# Changing a nanobody's interface with a bacterial DUF1805 protein

The target is a bacterial DUF1805 domain-containing protein.

Target sequence: MAWNLQVQSIESPAGVALGVRIGNPQNPEKATIIVLIGHKGMIVCRNFDIAALEQRGVAAARVQGITSFGEALTAPIESCTAQARQMGVTEGMKGADALARFL

Starting nanobody, numbered sequentially along the chain: QVQLVESGGGLVQAGGSLRLSCAVSGRTDIVNVAGWFRQAPGKEREFVATIDIKYGITLYADSVKGRFTISRDTAKNMVFLQMNSLKIEDTALYYCAVIVGDDAKDFQLPSSYDYWGQGTQVTVSS

Computed backbone of the complex, before any changes:
């Protein structure tokens, strides 16, 4: 089985994010990696370590239970780095709300 | 509560362009997301493009990326789909749809959309 890579430019009037999804060949309905990377910060899936990202100065917001870019935009933020909090990201807000702050 | 009317479909040669319009009326204040889907004969309805109304964040199906552009005019309650570099494979009935409220699961899934238009036919010829 081959690994599946999906890359999409996610555009808005405020800026562009890069969407990356790496599918799991052993569980094709799940992503191993899914991220939405804005100019100022990024939405990450649960396989990312928020404490490590914070230590590197990254604005990041983590979601879980997602399989697509569209689901990432609806999912609630479960945790985020201090840098993301300084930009107004809070736990429980939707991914689209967080991404808008990172564009 | 919300009514959708598509227009702009038609016959076009491969490589050509069309612009679809979707007029949204009724309780437009509760519309959070608009999207375009399409259905070719004998196939399931498939995602084409979506735009969140608040931020204008867009997503596209891989098959249309770089060729199609979704946009909105919030003052006029209009949603558009600009289709460039059309291919024969783009032939389908195109639907506009919206999500109301904030309990949607996935902007790319038809089941997340609450209201649908009647569809407008796009036919691409060689």
């Amino acid at each position: 089985m081959a690994w599946n890579l999906q890359v999409q430019s996610i555009e808005s009037p405020a800026g562009v994010a890069l969407g990356v999804r790496i599918g799991n060949p052993q569980n094709p309905e799940k992503a191993t990696i899914i991220v939405l990377i804005g100019h100022k910060g990024m939405i990450v899936c649960r396989n990312f370590d928020i404490a490590a990202l914070e230590q590197r100065g990254v604005a990041a917001a983590r979601v879980q239970g997602i399989t697509s870019f569209g689901e990432a935009l609806t999912a609630p933020i479960e945790s985020c780095t201090a840098q993301a909090r300084q930009m107004g990201v809070t736990e429980g807000m939707k991914g689209a709300d967080a991404l808008a702050r990172f564009l | 509560q919300v009514q959708l009317v598509e227009s702009g479909g038609g016959l076009v040669q491969a490589g050509g362009s069309l612009r679809l319009s979707c007029a949204v009326s009724g309780r437009t204040d509760i519309v959070n997301v608009a999207g375009w889907f399409r259905q070719a004969p004998g196939k399931e309805r498939e995602f084409v493009a979506t735009i969140d109304i608040k931020y204008g964040i867009t997503l596209y199906a891989d098959s249309v990326k770089g060729r199609f552009t979704i946009s909105r005019d919030t003052a006029k309650n209009m949603v558009f789909l600009q289709m460039n570099s059309l291919k024969i494979e783009d032939t389908a009935l195109y639907y506009c749809a919206v999500i109301v409220g904030d309990d949607a699961k996935d902007f790319q899934l038809p089941s997340s959309y609450d209201y649908w238009g009647q569809g407008t036919q796009v036919t691409v010829s060689s």

Nothing here is measured in a laboratory: every structure and every outcome is a computed prediction.

## Round 1: Y55F + T58K + L59Y + D106Y

In the binder's CDR2 loop, Y55 hydrogen-bonds to target D97, T58 pairs backbones with target E11, and L59 rests on target I10, F69 and L73. In CDR3, D106 hydrogen-bonds to target S68 and the E71 backbone.

The variant is predicted to bind much worse, so the starting sequence remains the working design. No reliable complex emerges. Losing hydrogen-bonding groups and adding bulky rings could both contribute.

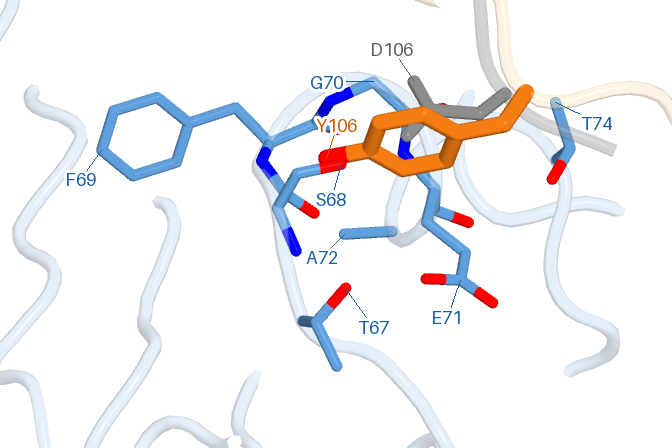
D106Y overlaid on the earlier pose near target S68 and E71, with the old side chain gray, the new one orange and target residues blue. In every panel, a dashed line is a polar contact in that particular model; the discussion ignores those that don't recur across predictions.

## Round 2: A104L

A104, in CDR3, only grazes target T74.

Predicted affinity decreases, and the change is dropped. Leucine reaches target T74 and A75, but binder Q108 loses its hydrogen bond to the target G70 backbone. Accommodating the larger side chain may disturb the rest of this loop.

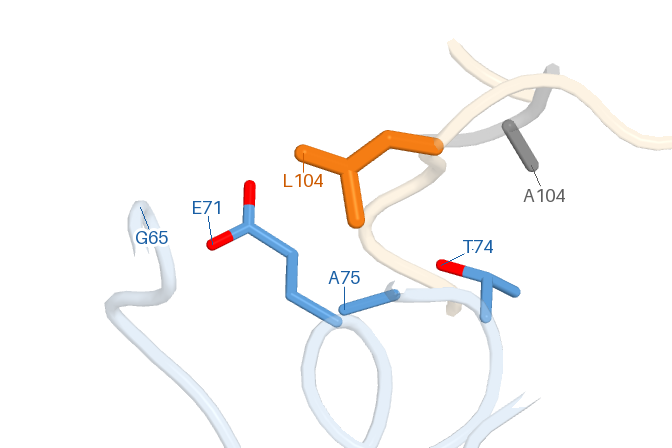
A104L near target T74 and A75, with the old binder laid onto the new pose.

## Round 3: T58K + A104L + K105R + F107W

T58 bonds to the target E11 backbone. In CDR3, A104 grazes target T74, the K105 backbone bonds to it, and F107 lies against target L73 and T74.

This combination is predicted to bind better and becomes the working design. K58 and R105 retain the bonds made through their backbones, L104 covers target T74 and A75, and W107 adds target G70 and A96. Binder D102 loses its bond to target K94. The larger indole may bury more nonpolar surface, although this round isolates no single change.

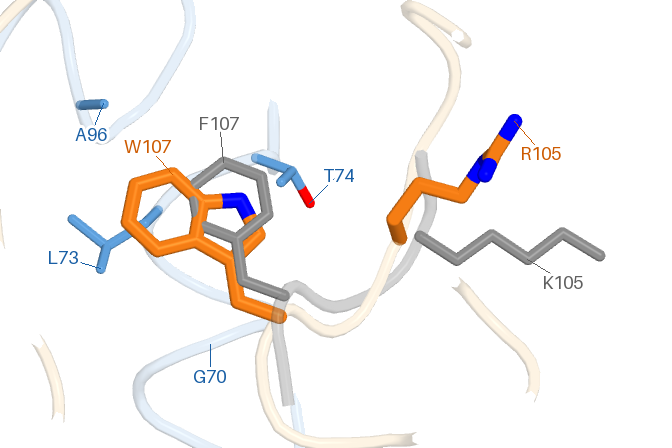
F107W and K105R beside target G70, L73, T74 and A96.

## Round 4: G56K + L104K + D106S

G56, in CDR2, skims target E11 to P13. L104 covers target T74 and A75, while D106 bonds to target S68 near the like-charged E71.

The calculation disfavors the set, which is discarded. K56 meets target P13, K104 bonds to the target G65 backbone, and S106 keeps the S68 bond. However, L59 leaves target F69 and L73, and W107 leaves target A96. New polar contacts may not repay that lost packing.

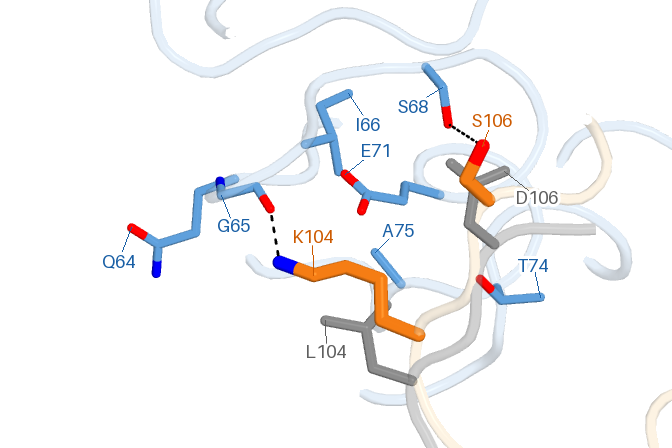
L104K and D106S near target G65, S68, E71 and A75.

## Round 5: Q108M

Q108, in CDR3, sits against target G70 and hydrogen-bonds to its backbone.

Predicted affinity increases, and M108 joins the working design. Methionine only brushes target Q8, but binder L59, Y60 and D106 gain packing on target Q8, E11 and S68, respectively. Losses include the salt bridge from binder K54 to target D97 and L59's contact with target F69. The benefit may come from the interface resettling around a flexible, nonpolar side chain.

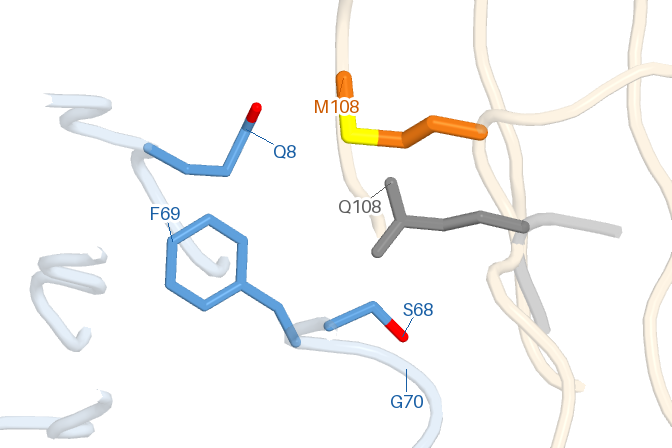
Q108M with target Q8, S68, F69 and G70.

## Round 6: L59E + D102T + L104M + D106L

L59 now rests on target Q8 and I10. In CDR3, D102 grazes target T74, L104 covers target E71, T74 and A75, and D106 meets target S68.

The variant is expected to be a much weaker binder and is set aside. Its placement is uncertain. A carboxylate beside nonpolar target I10 is one plausible cost among these changes.

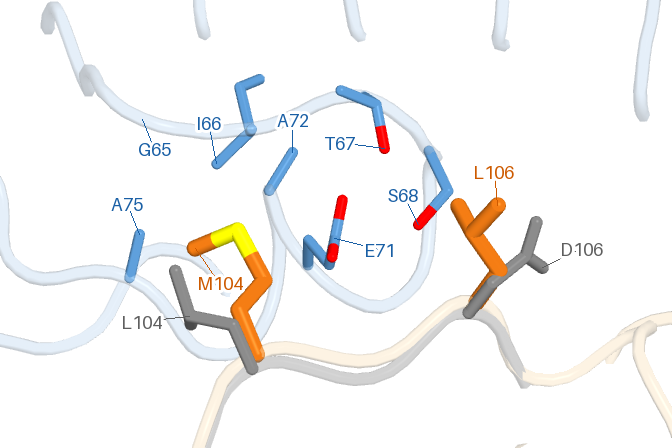
L104M and D106L overlaid on the earlier pose near target S68, E71 and A75.

## Round 7: S112G

S112, late in CDR3, has no lasting contact with the target.

Predicted affinity is essentially unchanged, and serine stays. The salt bridge from K54 to target D97 returns, and W107 bonds to the target G70 backbone, without evident benefit. Lying outside the contact surface may make position 112 tolerant.

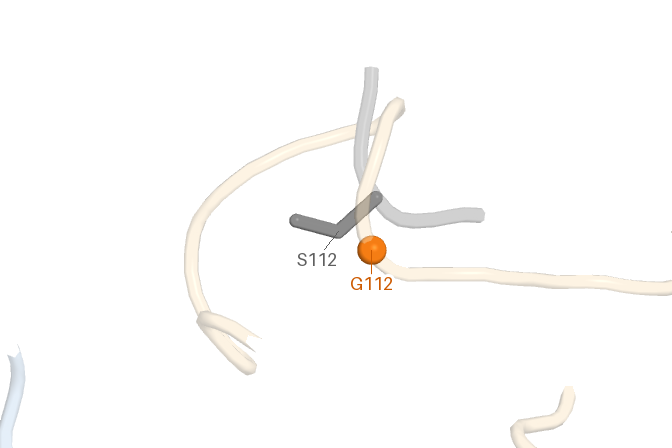
S112G, with no target residue near enough to draw.

## Round 8: K58R + D102N + D103S + L104P

K58 pairs backbones with target E11. CDR3 residues D102 and D103 lightly touch target T74, and L104 covers target E71, T74 and A75.

The variant is predicted to bind worse and is not kept. These contacts largely persist, and N102 hydrogen-bonds to target K94, so they do not explain the decline. Proline might restrict the loop unfavorably.

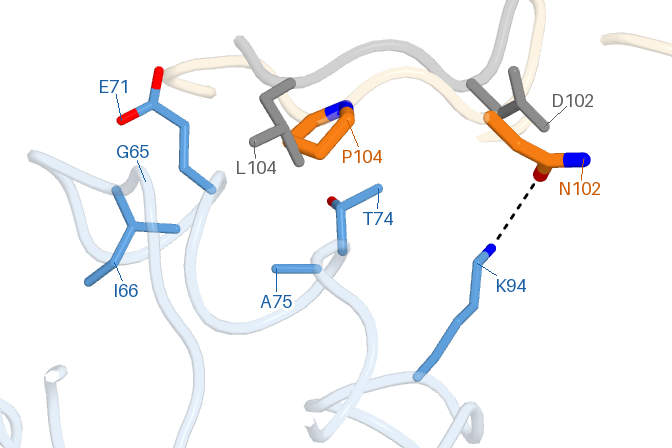
L104P and D102N near target E71, T74, A75 and K94.

## Round 9: K58Q + L59F + L104F + R105F

K58 and L59 lie along the target strand from Q8 to E11. L104 rests on target E71, T74 and A75, and R105 skims target S68, G70 and E71.

The calculation strongly disfavors these changes, leaving the working design as it is. No dependable binding mode is found. The added phenyl rings may crowd the interface, but their effects cannot be separated.

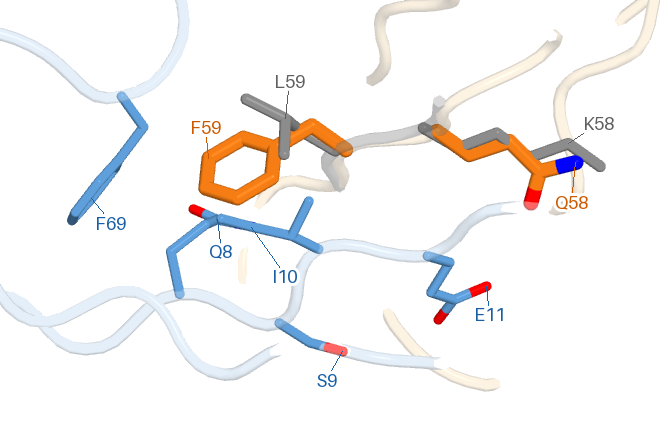
L59F and K58Q overlaid on the earlier pose beside target Q8, I10, E11 and F69.

## Round 10: G56P + R105L + D106V

G56 grazes target E11 to P13, R105 skims target S68, G70 and E71, and D106 leans on target S68.

Predicted affinity decreases sharply, and none of the changes is kept. The binder cannot be placed reliably. Proline may forbid a CDR2 turn that glycine allows, and nonpolar side chains may suit target S68 and E71 poorly.

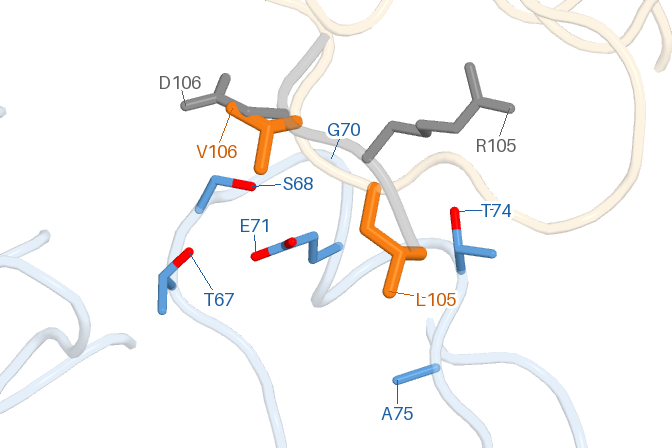
R105L and D106V overlaid on the earlier pose near target S68, G70 and E71.

## Round 11: Y55K

Y55 lies on target A96 and D97 and hydrogen-bonds to the latter.

The variant is predicted to bind much worse, so tyrosine stays. No convincing complex forms, even though lysine could in principle pair with aspartate. This target helix probably needs tyrosine's combination of a flat packing surface and a well-placed hydroxyl.

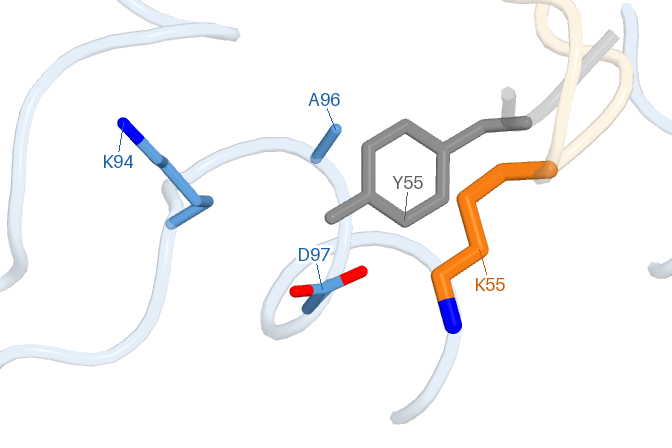
Y55K beside target K94, A96 and D97.

## Round 12: I57M

I57, in CDR2, contacts the nonpolar target residues L73 and A96.

The calculation shows no clear preference, and isoleucine is retained. Methionine keeps target A96 and trades L73 for I10, L99 and A100. This patch appears to accept either hydrophobic shape, with no reward for the longer reach.

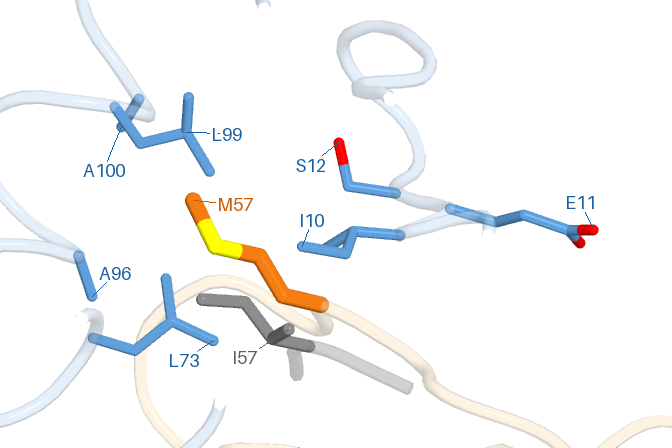
I57M among target I10, L73, A96, L99 and A100.

## Round 13: L104G

L104 spreads over target E71, T74 and A75.

The glycine variant is expected to be a weaker binder and is dropped. Its backbone bonds to target T74, but the pose shifts, and L59, Y60 and D106 lose the packing gained in round 5. Leucine may steady the present arrangement. Since it is disfavored against alanine in round 2, its value may depend on the surrounding residues.

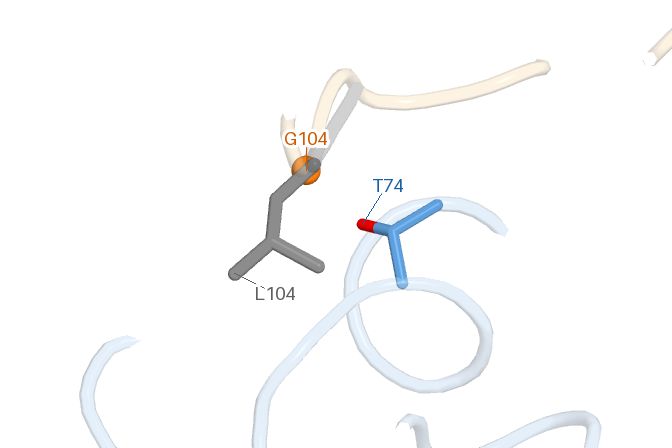
L104G at target T74, with the old binder laid onto the new pose.

## Round 14: W107F

W107 lies against G70 and L73 on a target helix. This change restores the starting residue.

Predicted affinity decreases greatly, so tryptophan stays. Phenylalanine keeps both contacts and adds target T74, yet the packing gained by L59, Y60 and D106 in round 5 is again lost. The broad indole may hold that wider arrangement in place, which also suggests a role for it in round 3.

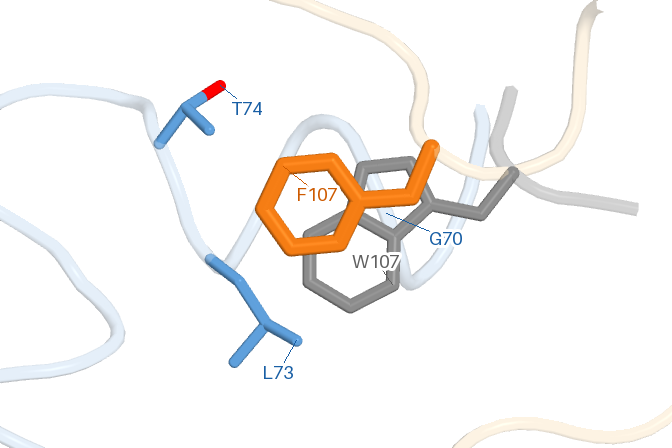
W107F against target G70, L73 and T74.

## Round 15: I57G + K58R + L104R + D106E

In CDR2, I57 contacts target L73 and A96, and K58 pairs with target E11. In CDR3, L104 covers target E71, T74 and A75, and D106 meets target S68.

The set is heavily disfavored by the calculation and is discarded. With no trustworthy pose, the causes are tentative: glycine removes hydrophobic packing, and glutamate may bring negative charge closer to target E71.

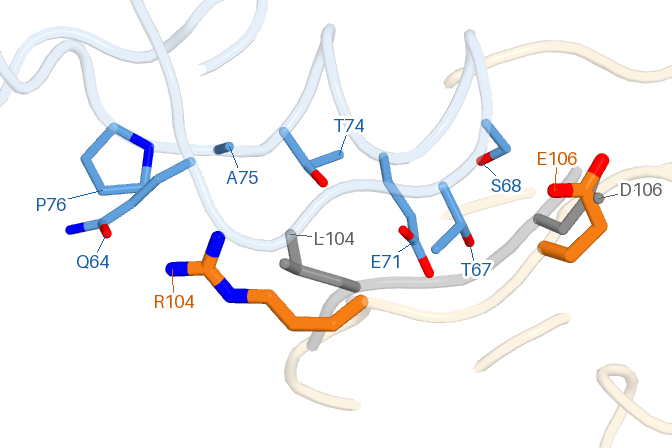
L104R and D106E near target S68, E71, T74 and A75.

## Round 16: D52H + D103A + S112G

D52 in CDR2 and S112 in CDR3 make no persistent target contact, and D103 only brushes target T74.

The variant is expected to be a stronger binder and becomes the working design. The new residues touch no more than the old, though M108 now packs against target Q8. S112G alone is neutral in round 7, which points toward the aspartate replacements. Removing negative charge might ease the approach to target E11, E71 and D97, but direct contacts offer little explanation.

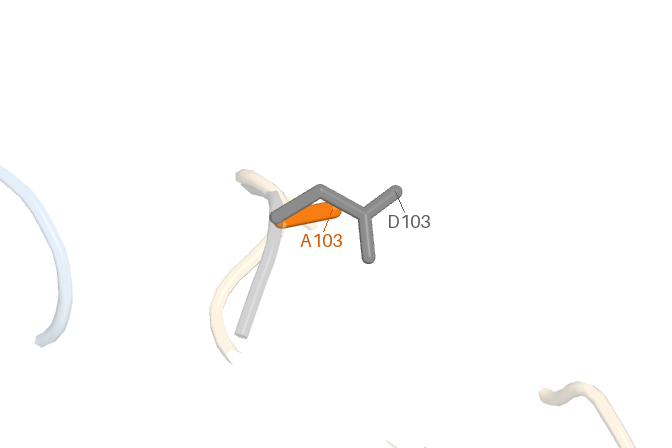
D103A, with no target residue near enough to draw.

## Round 17: L59I

L59 rests on Q8 and I10 of the target strand.

Predicted affinity stays about level, and leucine is retained. Isoleucine makes the same contacts, suggesting that size and nonpolar character matter more here than where the side chain branches.

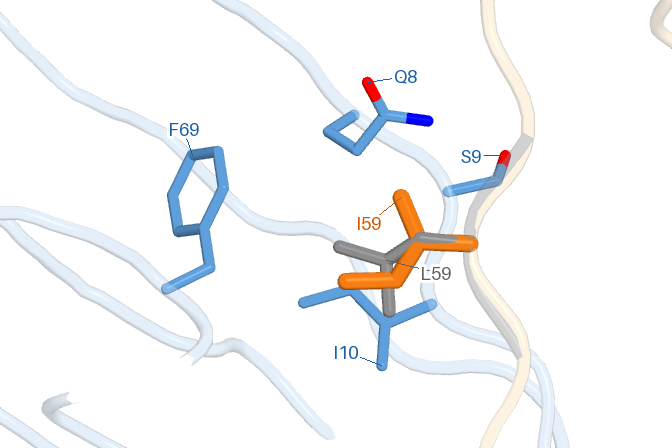
L59I beside target Q8, S9, I10 and F69.

## The final design

The best design comes from round 16 and carries D52H + T58K + D103A + A104L + K105R + F107W + Q108M + S112G. Its modelled interface is confident, and it is predicted to bind much better than the starting nanobody.

Final sequence: QVQLVESGGGLVQAGGSLRLSCAVSGRTDIVNVAGWFRQAPGKEREFVATIHIKYGIKLYADSVKGRFTISRDTAKNMVFLQMNSLKIEDTALYYCAVIVGDALRDWMLPSGYDYWGQGTQVTVSS

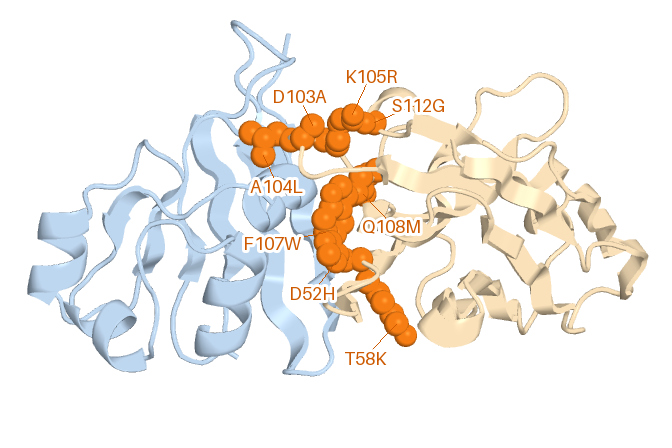
The final complex, with the target pale blue, the binder pale orange and side chains that differ from the start as orange spheres.

## What this target wants

The predictions favor a binder that spans the target's Q8 to E11 strand and its helices around L73 and A96. The clearest preferences are aromatic: binder Y55 to pack on target A96 and bond to D97, and binder W107 over target G70 and L73.

Medium-sized hydrophobic side chains suit the supporting binder positions: isoleucine or methionine at 57, leucine or isoleucine at 59, methionine at 108 and, in this loop context, leucine at 104. Binder K58 and Y60 hold the target strand through backbone hydrogen bonds. Fewer acidic residues at binder positions 52 and 103 may also help.

The calculation argues against lysine at binder position 55, phenylalanine at 107 and glycine at 104. It also disfavors every combination that puts a ring or charge at 59, or replaces binder G56 or D106, although none of those changes is tested alone.